Sequence variants of a minibinder against a YhcH/YjgK/YiaL family protein

The target was a YhcH/YjgK/YiaL family protein, with this sequence: MIIDKLENLKMYTVLNPRIALVCKFVETHSLIDLPVGRHLIDGENVYVNIDLVKGKQREDAVLEYHHKMMDIAIPLTSEEEYGYTPVAELPSVDFDVQKDFAKVEGVSCQTFLTCKLGNMVICLPQDGHAPGICESAELKKAIFKVAMY

The starting minibinder had this sequence: MTSYEMANRVGEKLVAEGKIDDWIAYALILDEDDPDAENVYIVLIINGKTKKIQYTREELEEMLQ

Predicted complex (target, then binder):
């Protein structure tokens, strides 16, 4: 799991060349001004979910992971904390192939990391991550979904 | 061809004609159960400045003829 300044996102194109399209989108849009919903950028290969979520406490955060897609998450209205546990250390659960996710309840996070405004989080398929930890009652965030292949 | 795919073809055409330097198209999905329920946007890039335009399907079809 990677946390860095959003301006450094272009350094990570070595992980996935589709990240270059995310960089272009971020450079040409005010993400906070986008309406809530799913925005297709390159069909199912690159899209962004603009979400308005209720902030959680650490105790309520739930670990999830993906197989097909990586995440690039950007908090827009307040900083967001992410719980982290490597997928290799998580118990086996049913994986939803159609939605491309697994949700792992009742498991504590190994660590917690803060993503400040102006930063981003990259979650790869091996990263069990628990998003949405925030003291604000309302968090607007952008979540880019980027196909790994 | 979806309206989103047409928007990308319009962007390619405008670059080839020398009218813009670059573009990015995207589609807001209004109803995940209805594939025709979308808004399509194109951001045109000209000398480092951006202009965002929303097109109808009919407008995109006309621009590609």
């Amino acid at each position: 799991m990677i946390i860095d300044k959003l301006e450094n996102l272009k350094m990570y194109t070595v992980l996935n060349p589709r990240i270059a399209l995310v960089c272009k989108f971020v450079e040409t849009h005010s993400l906070i001004d986008l309406p809530v919903g799913r925005h297709l950028i390159d069909g199912e290969n690159v899209y962004v979910n603009i979400d308005l979520v209720k902030g959680k406490q650490r105790e309520d955060a739930v670990l999830e992971y993906h197989h097909k897609m990586m995440d690039i998450a950007i908090p827009l209205t307040s900083e967001e904390e992410y719980g982290y546990t490597p997928v290799a250390e998580l118990p086996s659960v049913d994986f939803d192939v159609q939605k491309d996710f697994a949700k792992v309840e009742g498991v504590s996070c190994q660590t917690f990391l803060t993503c400040k405004l102006g930063n981003m989080v990259i979650c790869l398929p091996q990263d069990g991550h628990a998003p949405g930890i925030c003291e604000s009652a309302e968090l607007k965030k952008a979540i880019f979904k980027v196909a790994m292949y | 061809m979806t309206s989103y795919e047409m928007a990308n073809r319009v962007g390619e055409k405008l670059v080839a004609e020398g009218k813009i330097d670059d573009w990015i198209a995207y589609a807001l999905i209004l109803d995940e159960d209805d594939p025709d329920a979308e808004n399509v946007y194109i951001v045109l890039i000209i000398n480092g400045k951006t202009k965002k335009i929303q097109y109808t399907r009919e407008e995109l079809e006309e621009m590609l003829q």

All structures were predicted, and the effect of each substitution was inferred from the modelled interface rather than measured.

The first variant, A27F, ranked lower than the starting design. Binder A27, in the first strand, had formed a backbone-to-backbone hydrogen bond with target L40, and with phenylalanine there the binder could not be placed reliably. Phenylalanine has the same backbone groups as alanine, so its bulk probably hindered the close approach of the two strands. The starting design remained the running best.

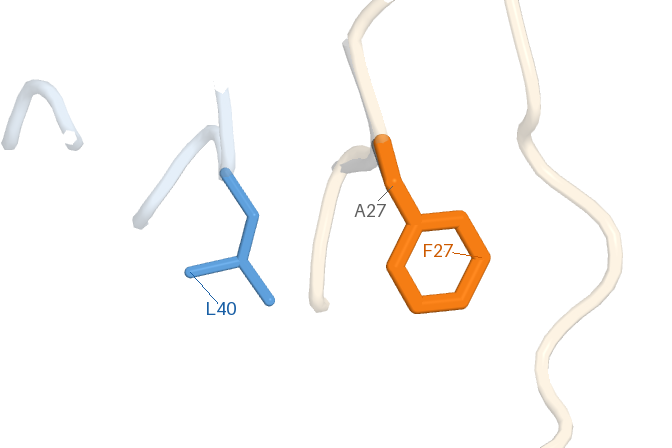
Binder substitution A27F beside target L40, with the old side chain in gray, the new one in orange and the target residue in blue. These views use one predicted model apiece and draw its polar contacts as dashes; the discussion ignores those that don't recur across predictions.

I24W brought a large predicted loss. Binder I24, also in the first strand, had rested against L21, K24 and F25 of a target helix and against target I41. The variant had no dependable binding geometry. Although tryptophan is hydrophobic, its broad, rigid rings may not have fitted a site that accommodated isoleucine.

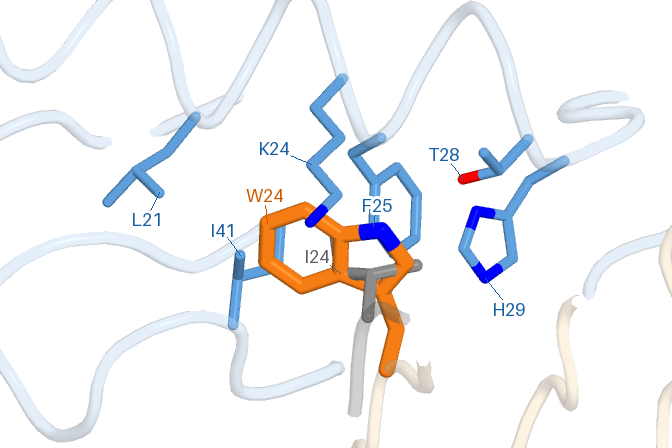
Binder substitution I24W among target L21, K24, F25, T28, H29 and I41.

With W23F, predicted binding was improved, and this variant became the running best. Both residues at this first-strand position hydrogen-bonded to target K24 through the binder backbone, and the only contact change was that neighboring binder I24 stopped touching target I41. These contacts did not explain the gain.

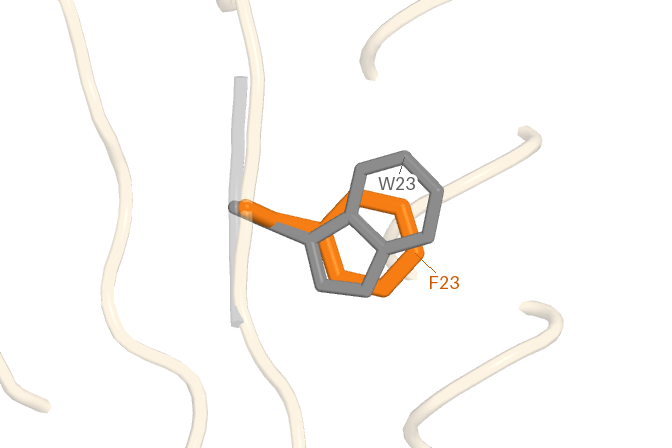
Binder substitution W23F, with no target residue near enough to be drawn.

E32G, made on the design carrying F23, ranked far lower. Binder E32 had reached from a loop to form a salt bridge with target R38, whereas the glycine variant gave no trustworthy complex. Glycine removed the negative charge that complemented the arginine, and it may also have made the loop too flexible.

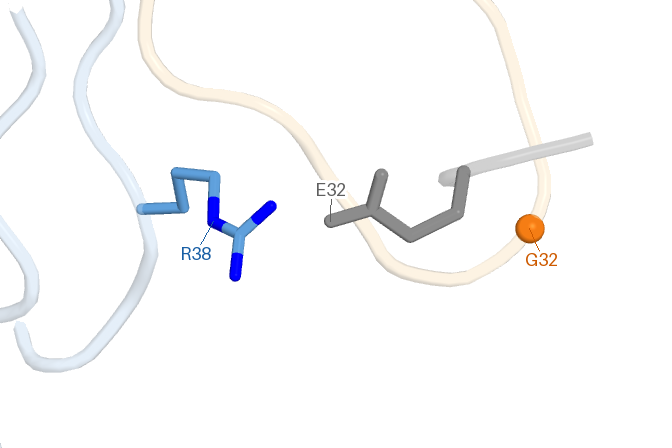
Binder substitution E32G beside target R38.

Predicted binding was greatly reduced by A25Y. Binder A25, in the first strand, had only grazed target L40 and I41, and the position of the binder became uncertain once tyrosine replaced it. A lightly contacting residue does not necessarily have free space beside it, and here a methyl group may have suited the available room much better than an aromatic ring.

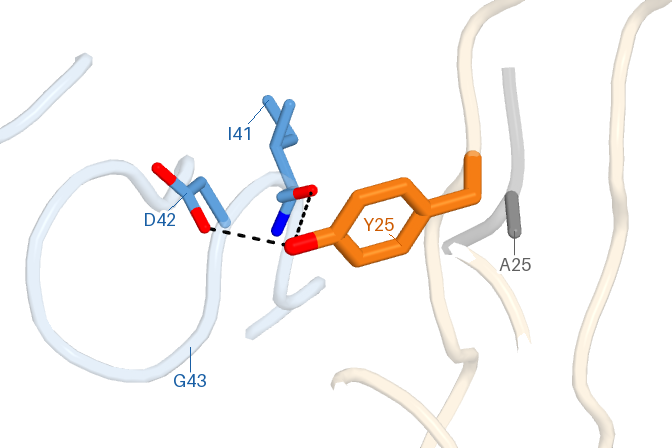
Binder substitution A25Y near target I41, D42 and G43.

E32D produced a predicted loss. Aspartate in the binder loop still formed the salt bridge with target R38, so the loss could not be traced to a missing contact. Because aspartate is one methylene shorter than glutamate, it may have reached the arginine only with a less favorable geometry.

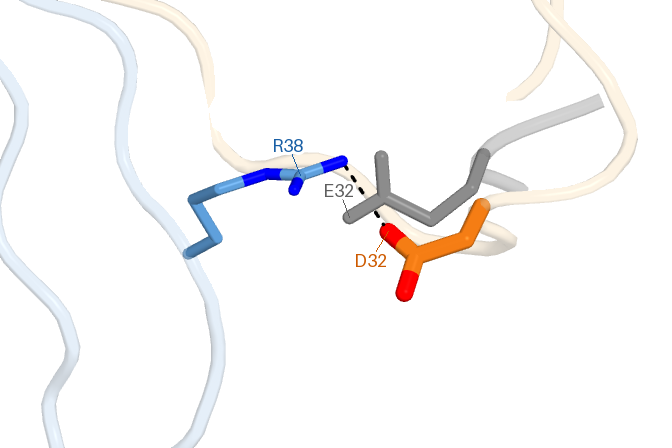
Binder substitution E32D next to target R38.

The I24T variant ranked far below the running best. In that design, binder I24 lay against target K24, F25 and T28, but with threonine no convincing arrangement of the two chains emerged. Threonine kept the branched shape of isoleucine while being smaller and more polar, which suggested that branching alone was insufficient and that nonpolar surface mattered against the target helix.

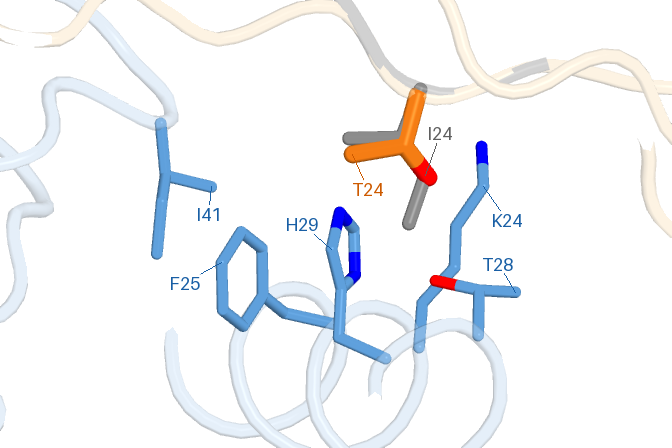
Binder substitution I24T with target K24, F25, T28, H29 and I41.

At the same position, I24E reduced predicted binding. Glutamate retained contact with target K24 but not with F25 or T28, and target K24 lost both its salt bridge to binder D22 and its hydrogen bond to the backbone of binder F23. Elsewhere, binder Y4 shifted its packing from target I41 to L40, binder A27 packed against target L40, and binder Y41 gained a hydrogen bond to target H29. The methylenes of glutamate may have partly replaced those of a nonpolar residue, making the loss milder than with threonine.

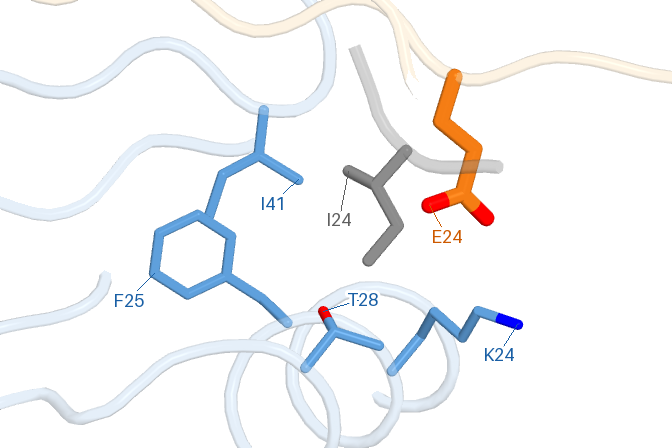
Binder substitution I24E with target K24, F25, T28 and I41.

A large predicted loss followed from V43E. Binder V43, in the second strand, had sat against target T28 in the running best, and the variant could not be docked with any certainty. A likely reason was the cost of bringing a carboxylate into a closely packed spot, where it would have to shed some of its surrounding water.

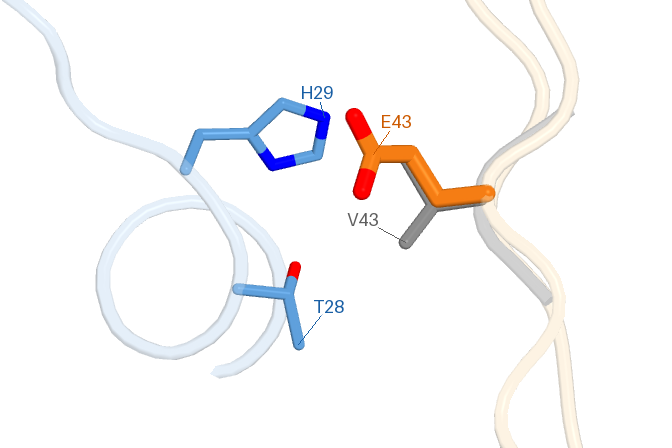
Binder substitution V43E near target T28 and H29.

I29V ranked higher and joined W23F in the running best. Like the isoleucine before it, binder V29 in the first strand made a backbone-to-backbone hydrogen bond with target R38 and leaned on target L40. Valine is similarly nonpolar and well suited to a strand, which was consistent with keeping these contacts, but they gave no clear reason for its advantage.

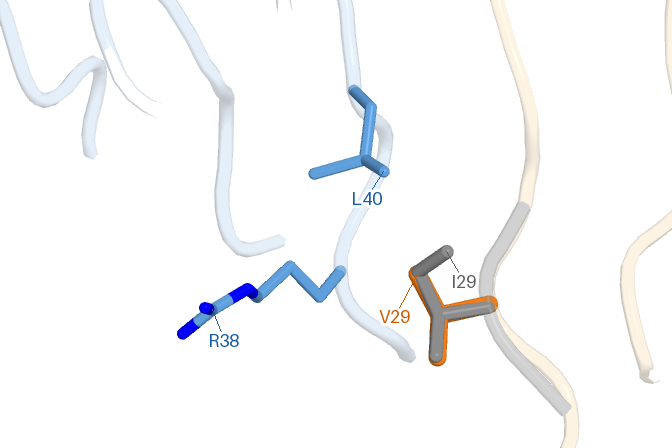
Binder substitution I29V beside target R38 and L40.

On this background, F23I greatly reduced predicted binding. Binder F23 had engaged target K24 only through a backbone hydrogen bond, yet the isoleucine variant had no well-defined placement on the target. The contacts left this unexplained, although a side chain that branches next to the backbone might have disturbed the local conformation.

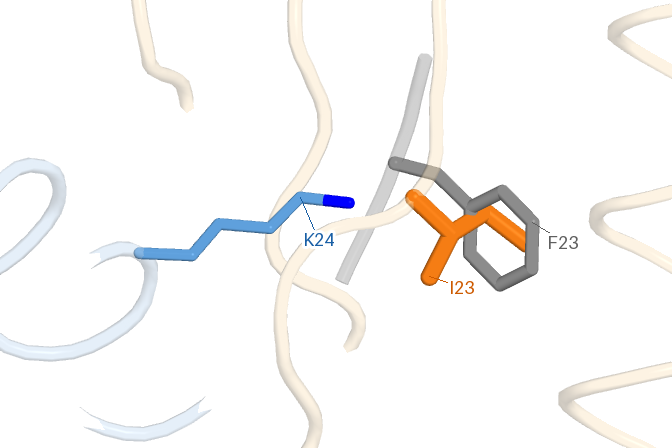
Binder substitution F23I, laid onto the earlier design's pose, beside target K24.

The combination F23D+I24L+K52L ranked far lower. In the running best, binder F23 made its backbone hydrogen bond to target K24, binder I24 contacted target L21, K24, F25 and I41, and binder K52, in the third strand, lightly brushed target H29 and L34. The modelled complex of the variant was too uncertain to interpret. It had gained an acid, reshaped a hydrophobic side chain and lost a positive charge all at once, so no single substitution could be blamed.

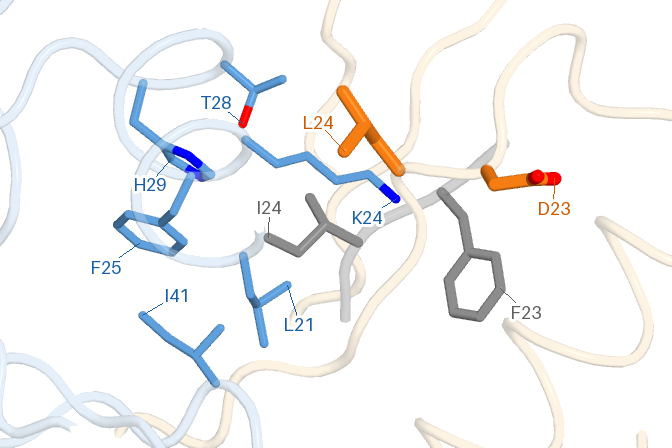
Binder substitutions F23D+I24L, laid onto the earlier design's pose, with target L21, K24, F25, T28, H29 and I41.

A27P gave a large predicted loss. The main chain of binder A27 had been hydrogen-bonded to that of target L40, and the proline variant found no reliable position on the target. Proline lacks an amide hydrogen and restricts backbone rotation, so it probably disrupted the strand pairing. Together with A27F, this suggested a need for both a small side chain and an ordinary backbone.

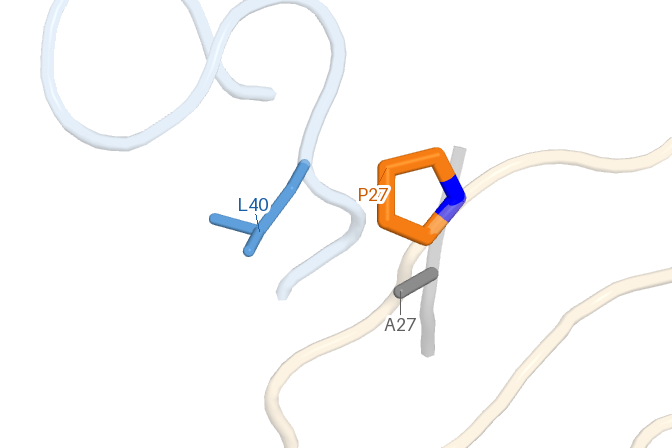
Binder substitution A27P beside target L40.

Predicted binding was reduced with E32A. The salt bridge from the binder loop to target R38 disappeared, and alanine made no consistent contact in its place. Glutamate had thus outranked glycine, aspartate and alanine, suggesting that both its charge and its reach were useful. The heavier loss with glycine was consistent with an added cost from loop flexibility.

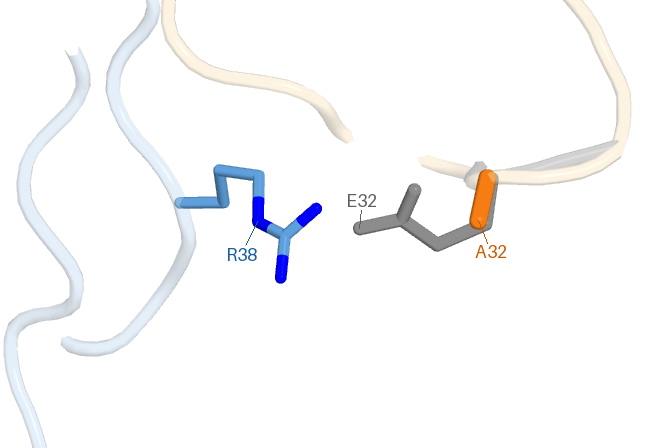
Binder substitution E32A near target R38.

Y26S yielded a predicted gain and was carried forward with W23F and I29V. Binder Y26, in the first strand, had packed against target F25, H29 and I41 and hydrogen-bonded to H29, whereas serine only skimmed those residues and target L40. Meanwhile, binder I24 gained contact with target H29, binder Y41 formed a hydrogen bond to target H39, and binder Y4 exchanged its packing against target I41 for L40. Removing the ring may have let the surrounding residues settle more favorably, outweighing the direct contacts given up.

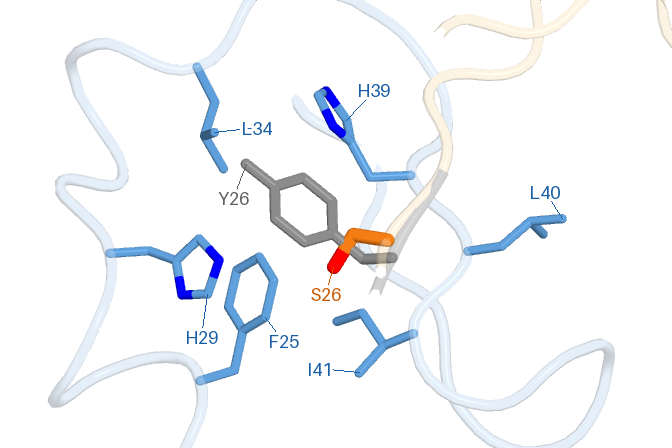
Binder substitution Y26S among target F25, H29, L34, H39, L40 and I41.

With S3A+Y4L+I46K, predicted binding was greatly improved, and all three substitutions entered the running best. Binder Y4, in the first helix, had touched target L40 and G43 and hydrogen-bonded to the backbone of target I41, D42 and G43. Leucine gave up those bonds and lay against the nonpolar target residues L40 and I41. Binder positions 3, in the same helix, and 46, in the second strand, had no persistent target contact before or after.

Elsewhere, binder I24 traded target H29 for T28, binder V29 added packing against target R38, and binder K52 met target H29, while binder Y41 lost its contacts with target H39. A better hydrophobic match at position 4 was a plausible cause of the gain. However, alanine favors helices and lysine could have altered the behavior of the strand, and none of the three substitutions was tested alone.

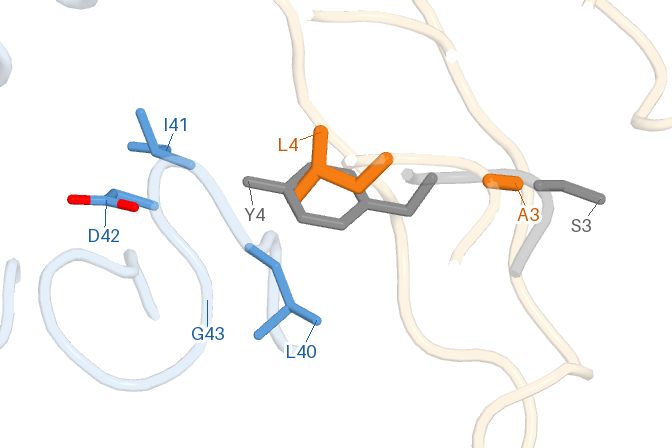
Binder substitutions S3A+Y4L with target L40, I41, D42 and G43.

F23A left predicted binding essentially unchanged, so the running best kept F23. Alanine preserved the backbone hydrogen bond to target K24, and binder I45 gained contact with target T28. An aromatic ring therefore seemed dispensable at position 23, at least on this background, and the earlier loss with isoleucine may have reflected that residue's shape more than the missing ring.

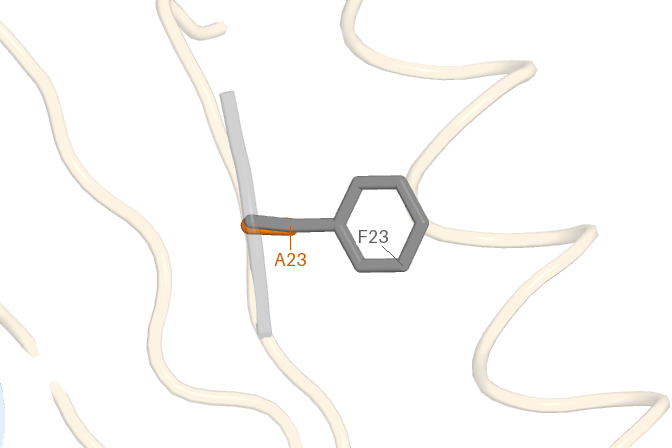
Binder substitution F23A, with no target residue close enough to be shown.

The best design overall carried S3A+Y4L+W23F+Y26S+I29V+I46K, ranked far higher than the start and had a confidently predicted interface. Its sequence was: MTALEMANRVGEKLVAEGKIDDFIASALVLDEDDPDAENVYIVLIKNGKTKKIQYTREELEEMLQ

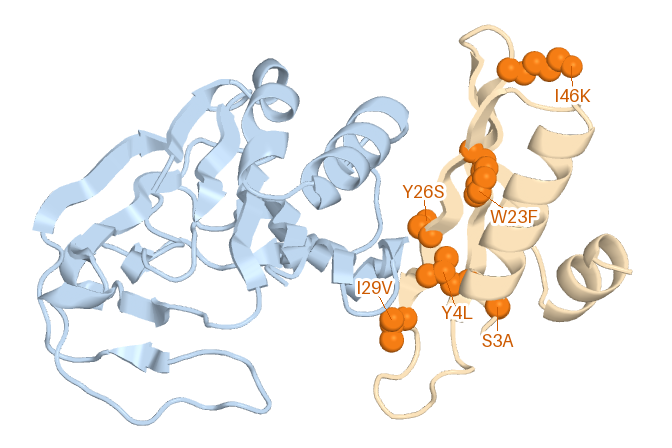
The whole final complex, with the target in pale blue, the binder in pale orange and the side chains that differ from the start as orange spheres.

Taken together, the predictions favored a binder that paired its first strand with the target strand running from G37 to I41. Binder A27 and V29 supplied backbone hydrogen bonds to target L40 and R38, respectively, while binder L28, which was never varied, rested on target P35, G37 and H39. Small residues were preferred at binder positions 25, 26 and 27, and valine was preferred to isoleucine at 29. In the following loop, glutamate at 32 was the best partner tested for target R38. Leucine at binder position 4 covered target L40 and I41, although its support came only from a combined variant.

Against the target helix, the predictions favored isoleucine at binder position 24, in contact with target L21, K24, F25 and T28, and nonpolar valine over glutamate at 43, near target T28 and H29. Binder K52 also touched target H29, while binder D22 and the backbone of position 23 held target K24, with phenylalanine or alanine serving about equally at 23. The changes to avoid, by these predictions, were large aromatic rings at binder positions 24 through 27, proline at 27, isoleucine at 23, polar or acidic residues at 24, an acid at 43, and shortening or removing the acidic side chain at 32.